The binder covered a largely nonpolar surface on the bacterial nucleoid-associated protein A2Z34_04375. This surface ran from an N-terminal loop along a methionine-rich helix, and took in a short loop and a second helix near the C-terminus.

Target sequence: MPNYGGLDMQKLMKQAQDIQKKAAEMQESLKEIVVETTSGGGMVTVKISGAEEIVDIKIDKQVIDPEDKAMLEELIIAAVNEAIKKAKKVAEKEMAKVTGGIKLPGM

The starting design was a three-helix minibinder of 78 residues: SPEDEEDFKRLQELLPDLKALVRAVKARGDSDEARQFVKILNSKIDTVERLLKNGGQPAVIKFWVEQLDGFMETVASM

Modelled complex:
């Protein structure tokens, strides 16, 4: 079969399908990984997936005080920011497993 | 970060390249194979457009940049 115009559609379709398969595997793996962070010595606990979706927040009753909402807000911010940081690291590690983890010069 | 910004910019640049490829495939004919390939390419375009519009995790954007760069390099080598 002649290869008109220099495009090998079968080769390109296979490569594009392989990309889609890798993307699906990556997304499934990220959603399945859950990490946990705390602030205030456990007063606020946040669970987040590798896909950066918060899946649970638990707040100890001791920090629920109408007269000091600023403390609760600070503890939530601290736990959520740490959760996002952990989720990013887990996603980076999982991506390295899927893509082979090639390092580039200057990185 | 600078690397994250560069990846996002690269994803923006890939979008017109993918769209041009769709046009080139359509111009070659309307076979079942060509229609299936266009469907696959449009799926990739839709993914890129969603990432550009809504954002995404830096690791996910980097994945798509690396995969689509490699794909377009294969196209260019033909």
């Amino acid at each position: 079969m002649p290869n008109y115009g220099g495009l090998d559609m079968q080769k390109l379709m296979k490569q594009a399908q392989d990309i889609q398969k890798k993307a699906a595997e990556m997304q499934e793996s990220l959603k399945e990984i859950v990490v946990e962070t705390t602030s205030g010595g456990g007063m606020v606990t946040v669970k987040i997936s590798g896909a950066e979706e918060i899946v649970d927040i638990k707040i100890d009753k001791q920090v629920i005080d109408p007269e000091d909402k600023a403390m609760l807000e600070e503890l939530i911010i601290a736990a959520v920011n740490e959760a996002i940081k952990k989720a990013k690291k887990v996603a980076e590690k999982e991506m390295a497993k899927v893509t082979g983890g090639i390092k580039l010069p200057g990185m | 970060s600078p690397e994250d910004e560069e990846d996002f910019k690269r994803l923006q640049e890939l979008l017109p390249d993918l769209k041009a490829l769709v046009r080139a495939v359509k111009a070659r004919g309307d076979s079942d194979e060509a229609r299936q390939f266009v469907k696959i390419l449009n799926s990739k375009i839709d993914t890129v457009e969603r990432l550009l519009k809504n954002g995404g995790q830096p690791a996910v954007i980097k994945f798509w940049v690396e995969q689509l760069d490699g794909f377009m390099e294969t196209v260019a080598s033909m």

All structures and effects on binding were computed, not measured.

## Step 1: Two serines

A59S/F71S was expected to reduce affinity sharply relative to the starting design. Binder A59 had rested on target A91, and F71 on target L12, Q15 and A16. Serine offers little nonpolar surface to either site, but with no reliable pose, that explanation remained an inference.

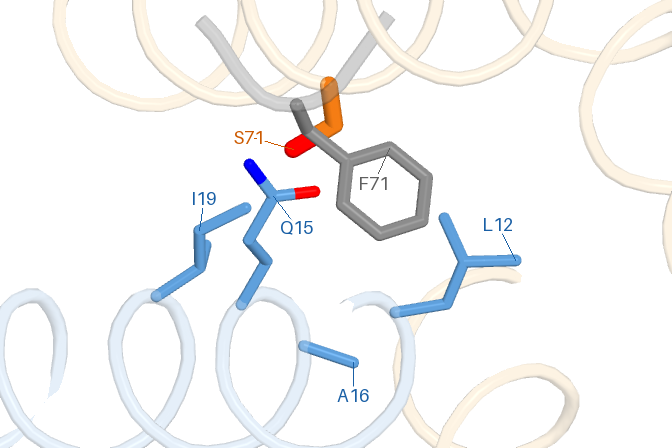
F71S beside target L12, Q15, A16 and I19, with the old side chain gray, the new one orange and target residues blue. The close-ups each come from a single predicted structure, whose polar contacts are dashed; some don't hold up in repeat predictions, and the text doesn't count them.

## Step 2: Positions 43 and 57

S43T/Q57Y left predicted affinity about unchanged and was not kept. Either residue at 43 only grazed target Q20. Binder Y57 retained the hydrogen bond to the target's G50 backbone and reached L30, K88, A91 and E92, but lost glutamine's bond to E52, perhaps an even trade.

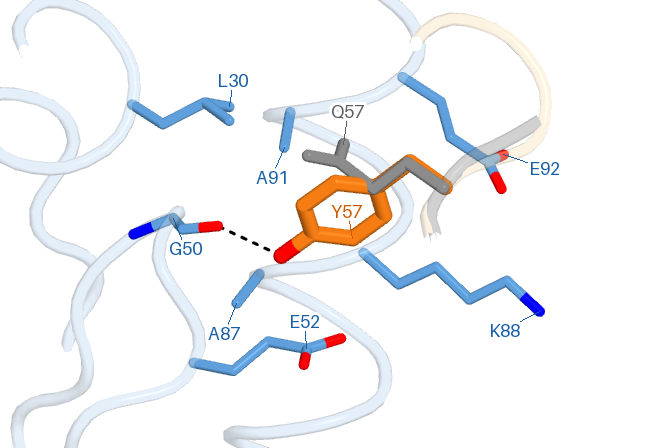
Q57Y near target L30, G50, E52 and A91, with the old binder overlaid on the new pose.

## Step 3: Positions 33, 37 and 57

A large drop in affinity was expected from E33S/F37H/Q57E, which could not be placed with confidence. Binder E33 had hydrogen-bonded to target Q10, and F37 had lain against target M9, L12 and M13. Histidine may be too polar for that patch, while E57 would bring negative charge toward target E52.

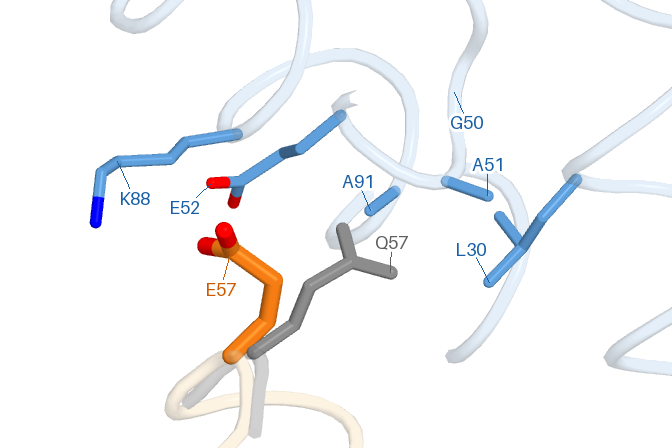
Q57E near target G50, A51 and E52, with the variant overlaid on the earlier pose.

## Step 4: Around the target's N-terminus

L21F/R28Q/V75L/M78R was expected to reduce affinity. Binder F21 reached target Y4 and L75 still touched L12, but Q28 lost arginine's bond to the target's Y4 backbone. R78 bonded to the target's G5 backbone while leaving D8, K11 and L12. The losses apparently outweighed the gains.

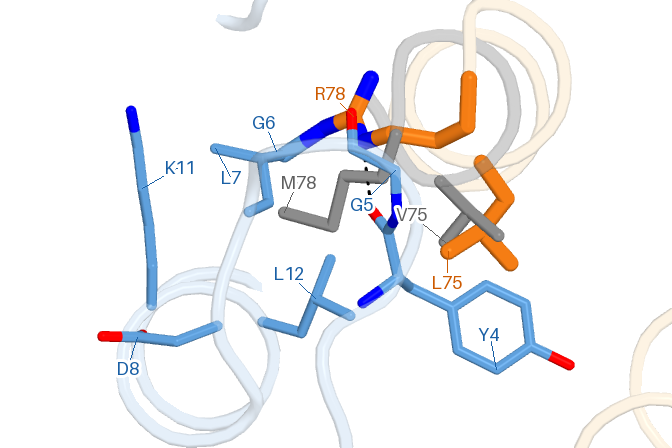
M78R and V75L near target Y4, G5, L7 and L12.

## Step 5: Positions 3, 33, 67 and 78

Predicted affinity fell with E3D/E33D/Q67F/M78V. Binder position 3 made no lasting contact, and F67 spread from target I19 to D18, K22 and I102. The shorter side chains may have been the cost: D33 lost the bond to target Q10, and V78 retained only target K11.

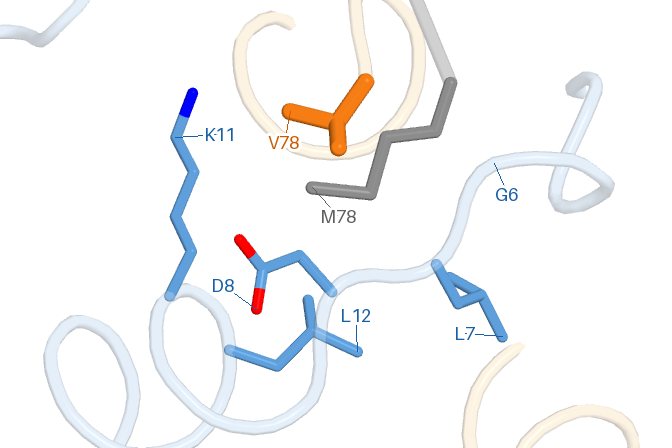
M78V beside target L7, D8, K11 and L12.

## Step 6: Positions 3, 33, 58 and 59

E3N/E33M/P58E/A59R was expected to lower affinity. Binder N3 stayed off the interface, M33 could not keep the bond to target Q10, and R59 met target E94 and M95 instead of A91. Binder E58 sat near target E92, a plausible source of repulsion.

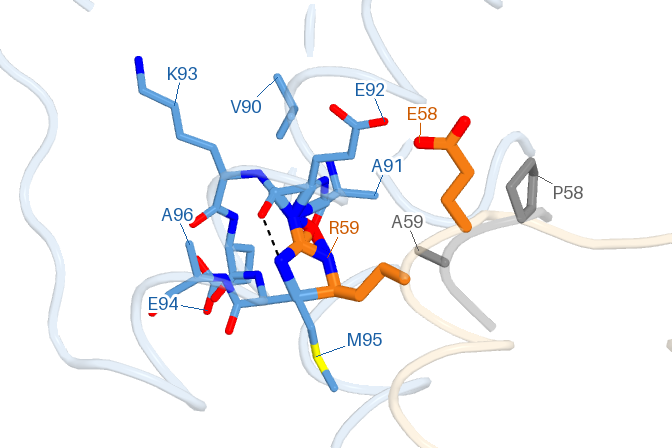
A59R and P58E near target A91, E92, E94 and M95.

## Step 7: Two rings on helix 3

For F63H/F71Q, the expected loss of affinity was large, and no trustworthy pose emerged. Binder F63 had bridged two target helices, touching K22, A23 and M26 on one and M95 and T99 on the other. Polar replacements here and at 71 probably suited these hydrophobic sites poorly.

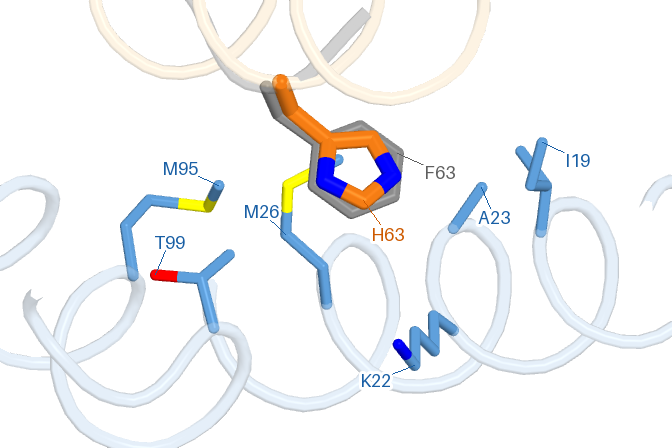
F63H among target K22, A23, M26, M95 and T99, with the variant overlaid on the earlier pose.

## Step 8: Either side of target L12

F37W/V75I was expected to reduce affinity greatly. Binder F37 and V75 had both touched target L12. The mutations preserved hydrophobicity while adding bulk, so crowding was possible, though the pose was too uncertain to show it.

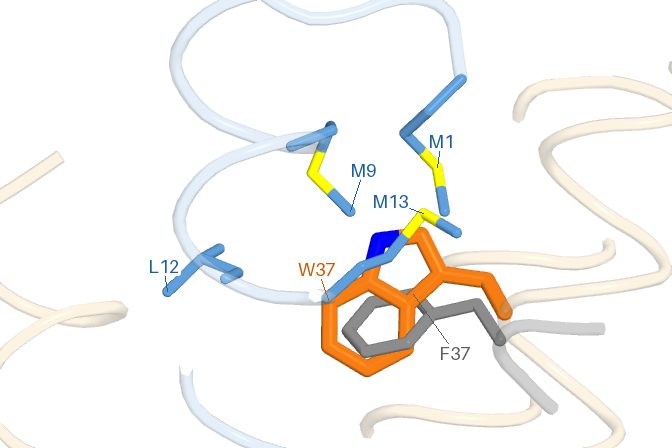
F37W beside target M9, L12 and M13.

## Step 9: Positions 34, 40 and 67

A34K/I40T/Q67M was expected to enhance affinity and became the current lead. Binder M67 kept target I19 and added T99, while F71 also reached I19. T40 touched target M13 and A16, K34 only brushed M9, and binder E33 lost its bond to Q10. Flexible, nonpolar methionine may have suited the gap between the target helices, but its effect was not isolated.

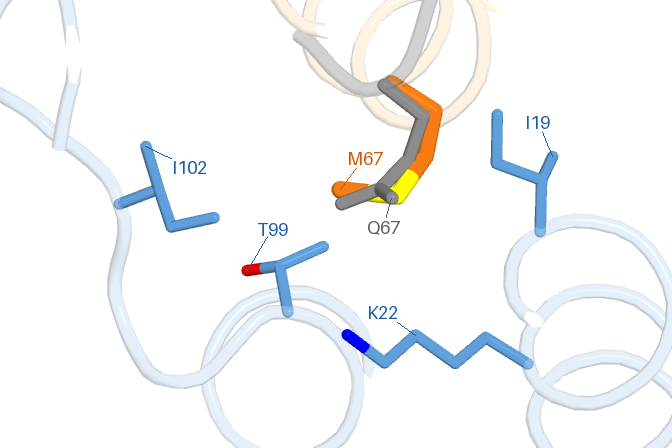
Q67M near target I19, K22, T99 and I102.

## Step 10: Positions 37, 59, 62 and 71

Against the new lead, F37L/A59S/K62Y/F71V was expected to reduce affinity steeply, with no dependable pose. Binder A59 and K62 had touched target A91 and M95, respectively. Leucine and valine kept the sites around target L12 nonpolar, but perhaps could not replace the broad faces of the phenylalanines.

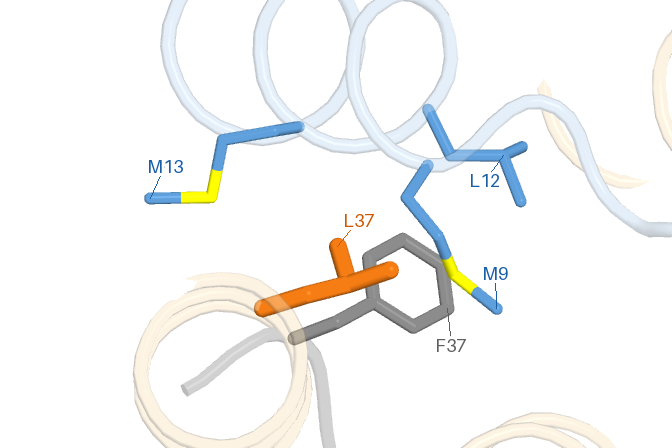
F37L beside target M9, L12 and M13.

## Step 11: Along helix 3

A gain in affinity was expected from A59V/E66I/T74D/M78Q, which became the current lead. Binder V59 added target M95 to its contact with A91, and I66 settled on M95 and T99, which glutamate had scarcely reached. D74 kept the hydrogen bond to target Q15, while Q78 gave up K11 and L12 but bonded to the D8 backbone. Better nonpolar cover of target M95 plausibly contributed.

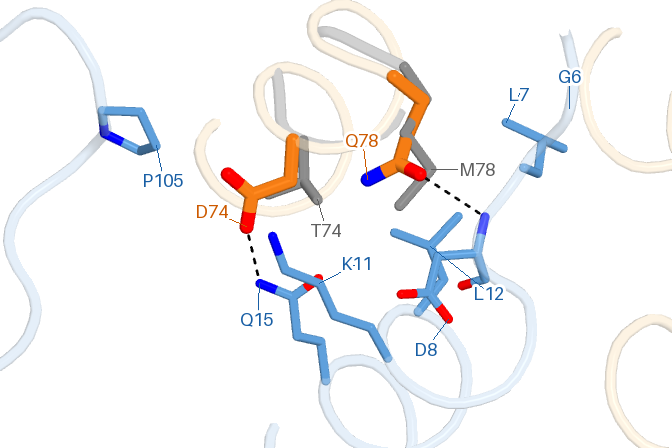
M78Q and T74D near target L7, D8, L12 and Q15.

## Step 12: Positions 28 and 63

R28E/F63W was expected to cut affinity sharply. Binder E28 could not donate arginine's hydrogen bond to the target's G5 backbone. W63 kept phenylalanine's partners and bonded to the target's I19 backbone, yet binder K44 lost its bond to A16 and I66 left M95. The larger ring may have displaced its neighbors.

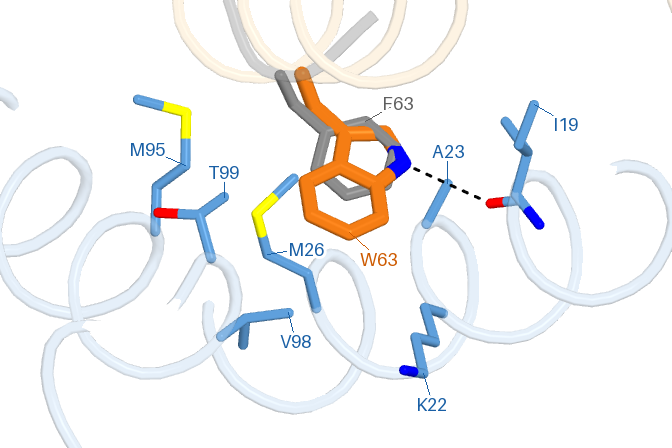
F63W among target I19, K22, M26, M95 and T99.

## Step 13: Positions 34, 37 and 75

With K34E/F37Y/V75F, affinity was expected to decline. Binder E34 made no stable contact, and F75 touched target L12 as valine had. Y37 held target M9 and M13 but lost L12, suggesting that the added hydroxyl fitted this nonpolar patch poorly.

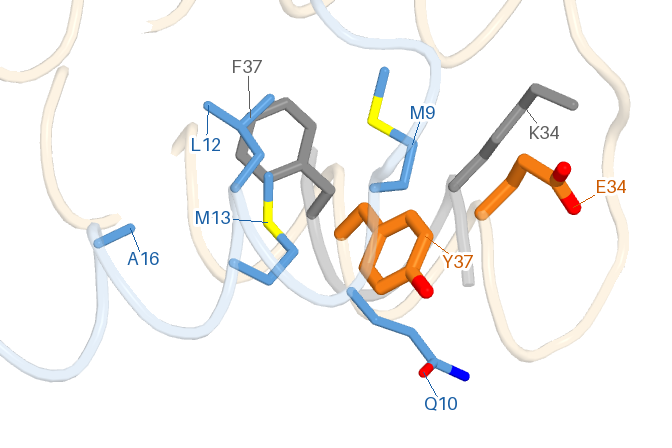
F37Y and K34E near target M9, L12 and M13.

## Step 14: Positions 63, 66 and 71

F63W/I66K/F71M carried a large predicted reduction in affinity. Binder W63 occupied much the same site as phenylalanine, but K66 left target M95 and T99 for L104. M71 retained only target I19, losing L12, Q15 and A16. Thinner hydrophobic packing was the likely cause.

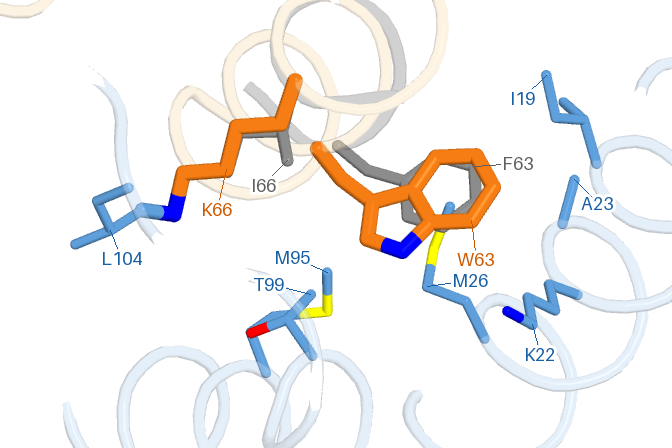
F63W and I66K near target M26, M95, T99 and L104.

## Step 15: Positions 37, 57 and 71

F37K/Q57Y/F71V was expected to reduce affinity markedly, and its placement was unresolved. Q57Y had been tolerated in step 2, so suspicion fell on the other mutations. Binder K37 would put a charge against target M9, L12 and M13, and V71 would shorten the reach toward Q15 and A16.

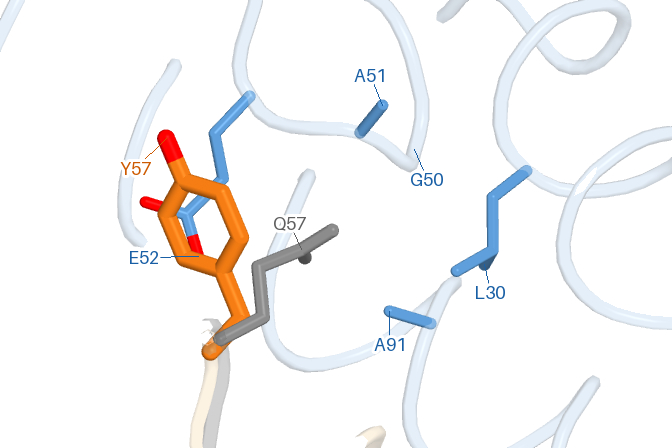
Q57Y near target L30, G50 and A51, with the variant overlaid on the earlier pose.

## Step 16: Positions 7 and 44

D7N/K44I was expected to enhance affinity and was adopted as the current lead. Binder position 7 had no steady contact before or after. I44 gave up lysine's hydrogen bonds to target A16 and Q20 and lay against both residues, while binder S43 took over bonding to Q20. Removing a charge beside the small, nonpolar target A16 may have helped.

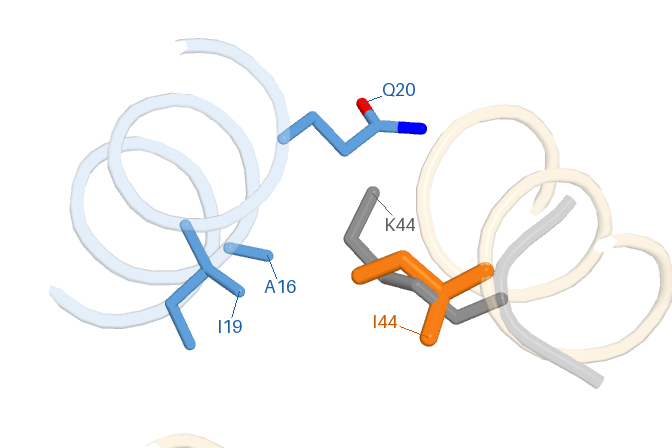
K44I beside target A16, I19 and Q20.

## Step 17: Positions 36, 40 and 59

Q36F/T40S/V59W was expected to reduce affinity substantially. Binder F36 and S40 only skimmed the target's M13, A16 and Q17, which their predecessors had covered. W59 reached target M26, Q27 and L30, but binder V60 lost M26 and Q57 lost its bond to G50, as though the ring had pushed them aside.

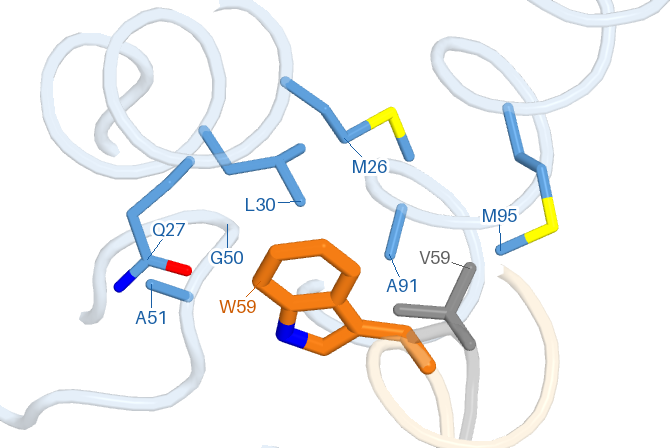
V59W among target M26, Q27, L30 and A91.

## The final design

The best design came from step 16 and combined D7N/A34K/I40T/K44I/A59V/E66I/Q67M/T74D/M78Q. Its interface was confidently modelled, and its predicted affinity was far above that of the start.

Final sequence: SPEDEENFKRLQELLPDLKALVRAVKARGDSDEKRQFVKTLNSIIDTVERLLKNGGQPVVIKFWVIMLDGFMEDVASQ

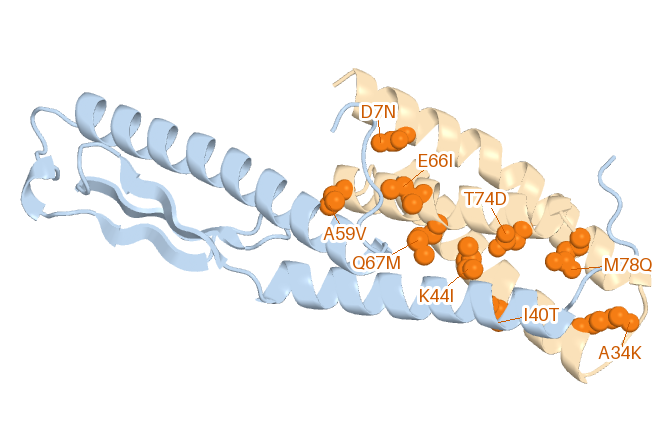
The final complex, with the target pale blue, the binder pale orange and side chains that differ from the start as orange spheres.

The predictions favored phenylalanine at three binder positions: 37 against target M9, L12 and M13; 71 against L12, Q15, A16 and I19; and 63 between the target helices at M26 and M95. Every variant replacing one of them fared worse, although each carried other mutations too.

Around these rings, the models favored moderately sized nonpolar side chains: binder I44 on target A16, V59 and I66 on M95, M67 between I19 and T99, and V75 on L12. At the margins they favored hydrogen bonding, from binder R28, Q57 and Q78 to the target backbone and from S43 and D74 to target Q20 and Q15. They argued against polar or charged groups at the phenylalanine sites, extra bulk at binder positions 37, 63 and 75, tryptophan at 59, and an acidic residue beside target E92.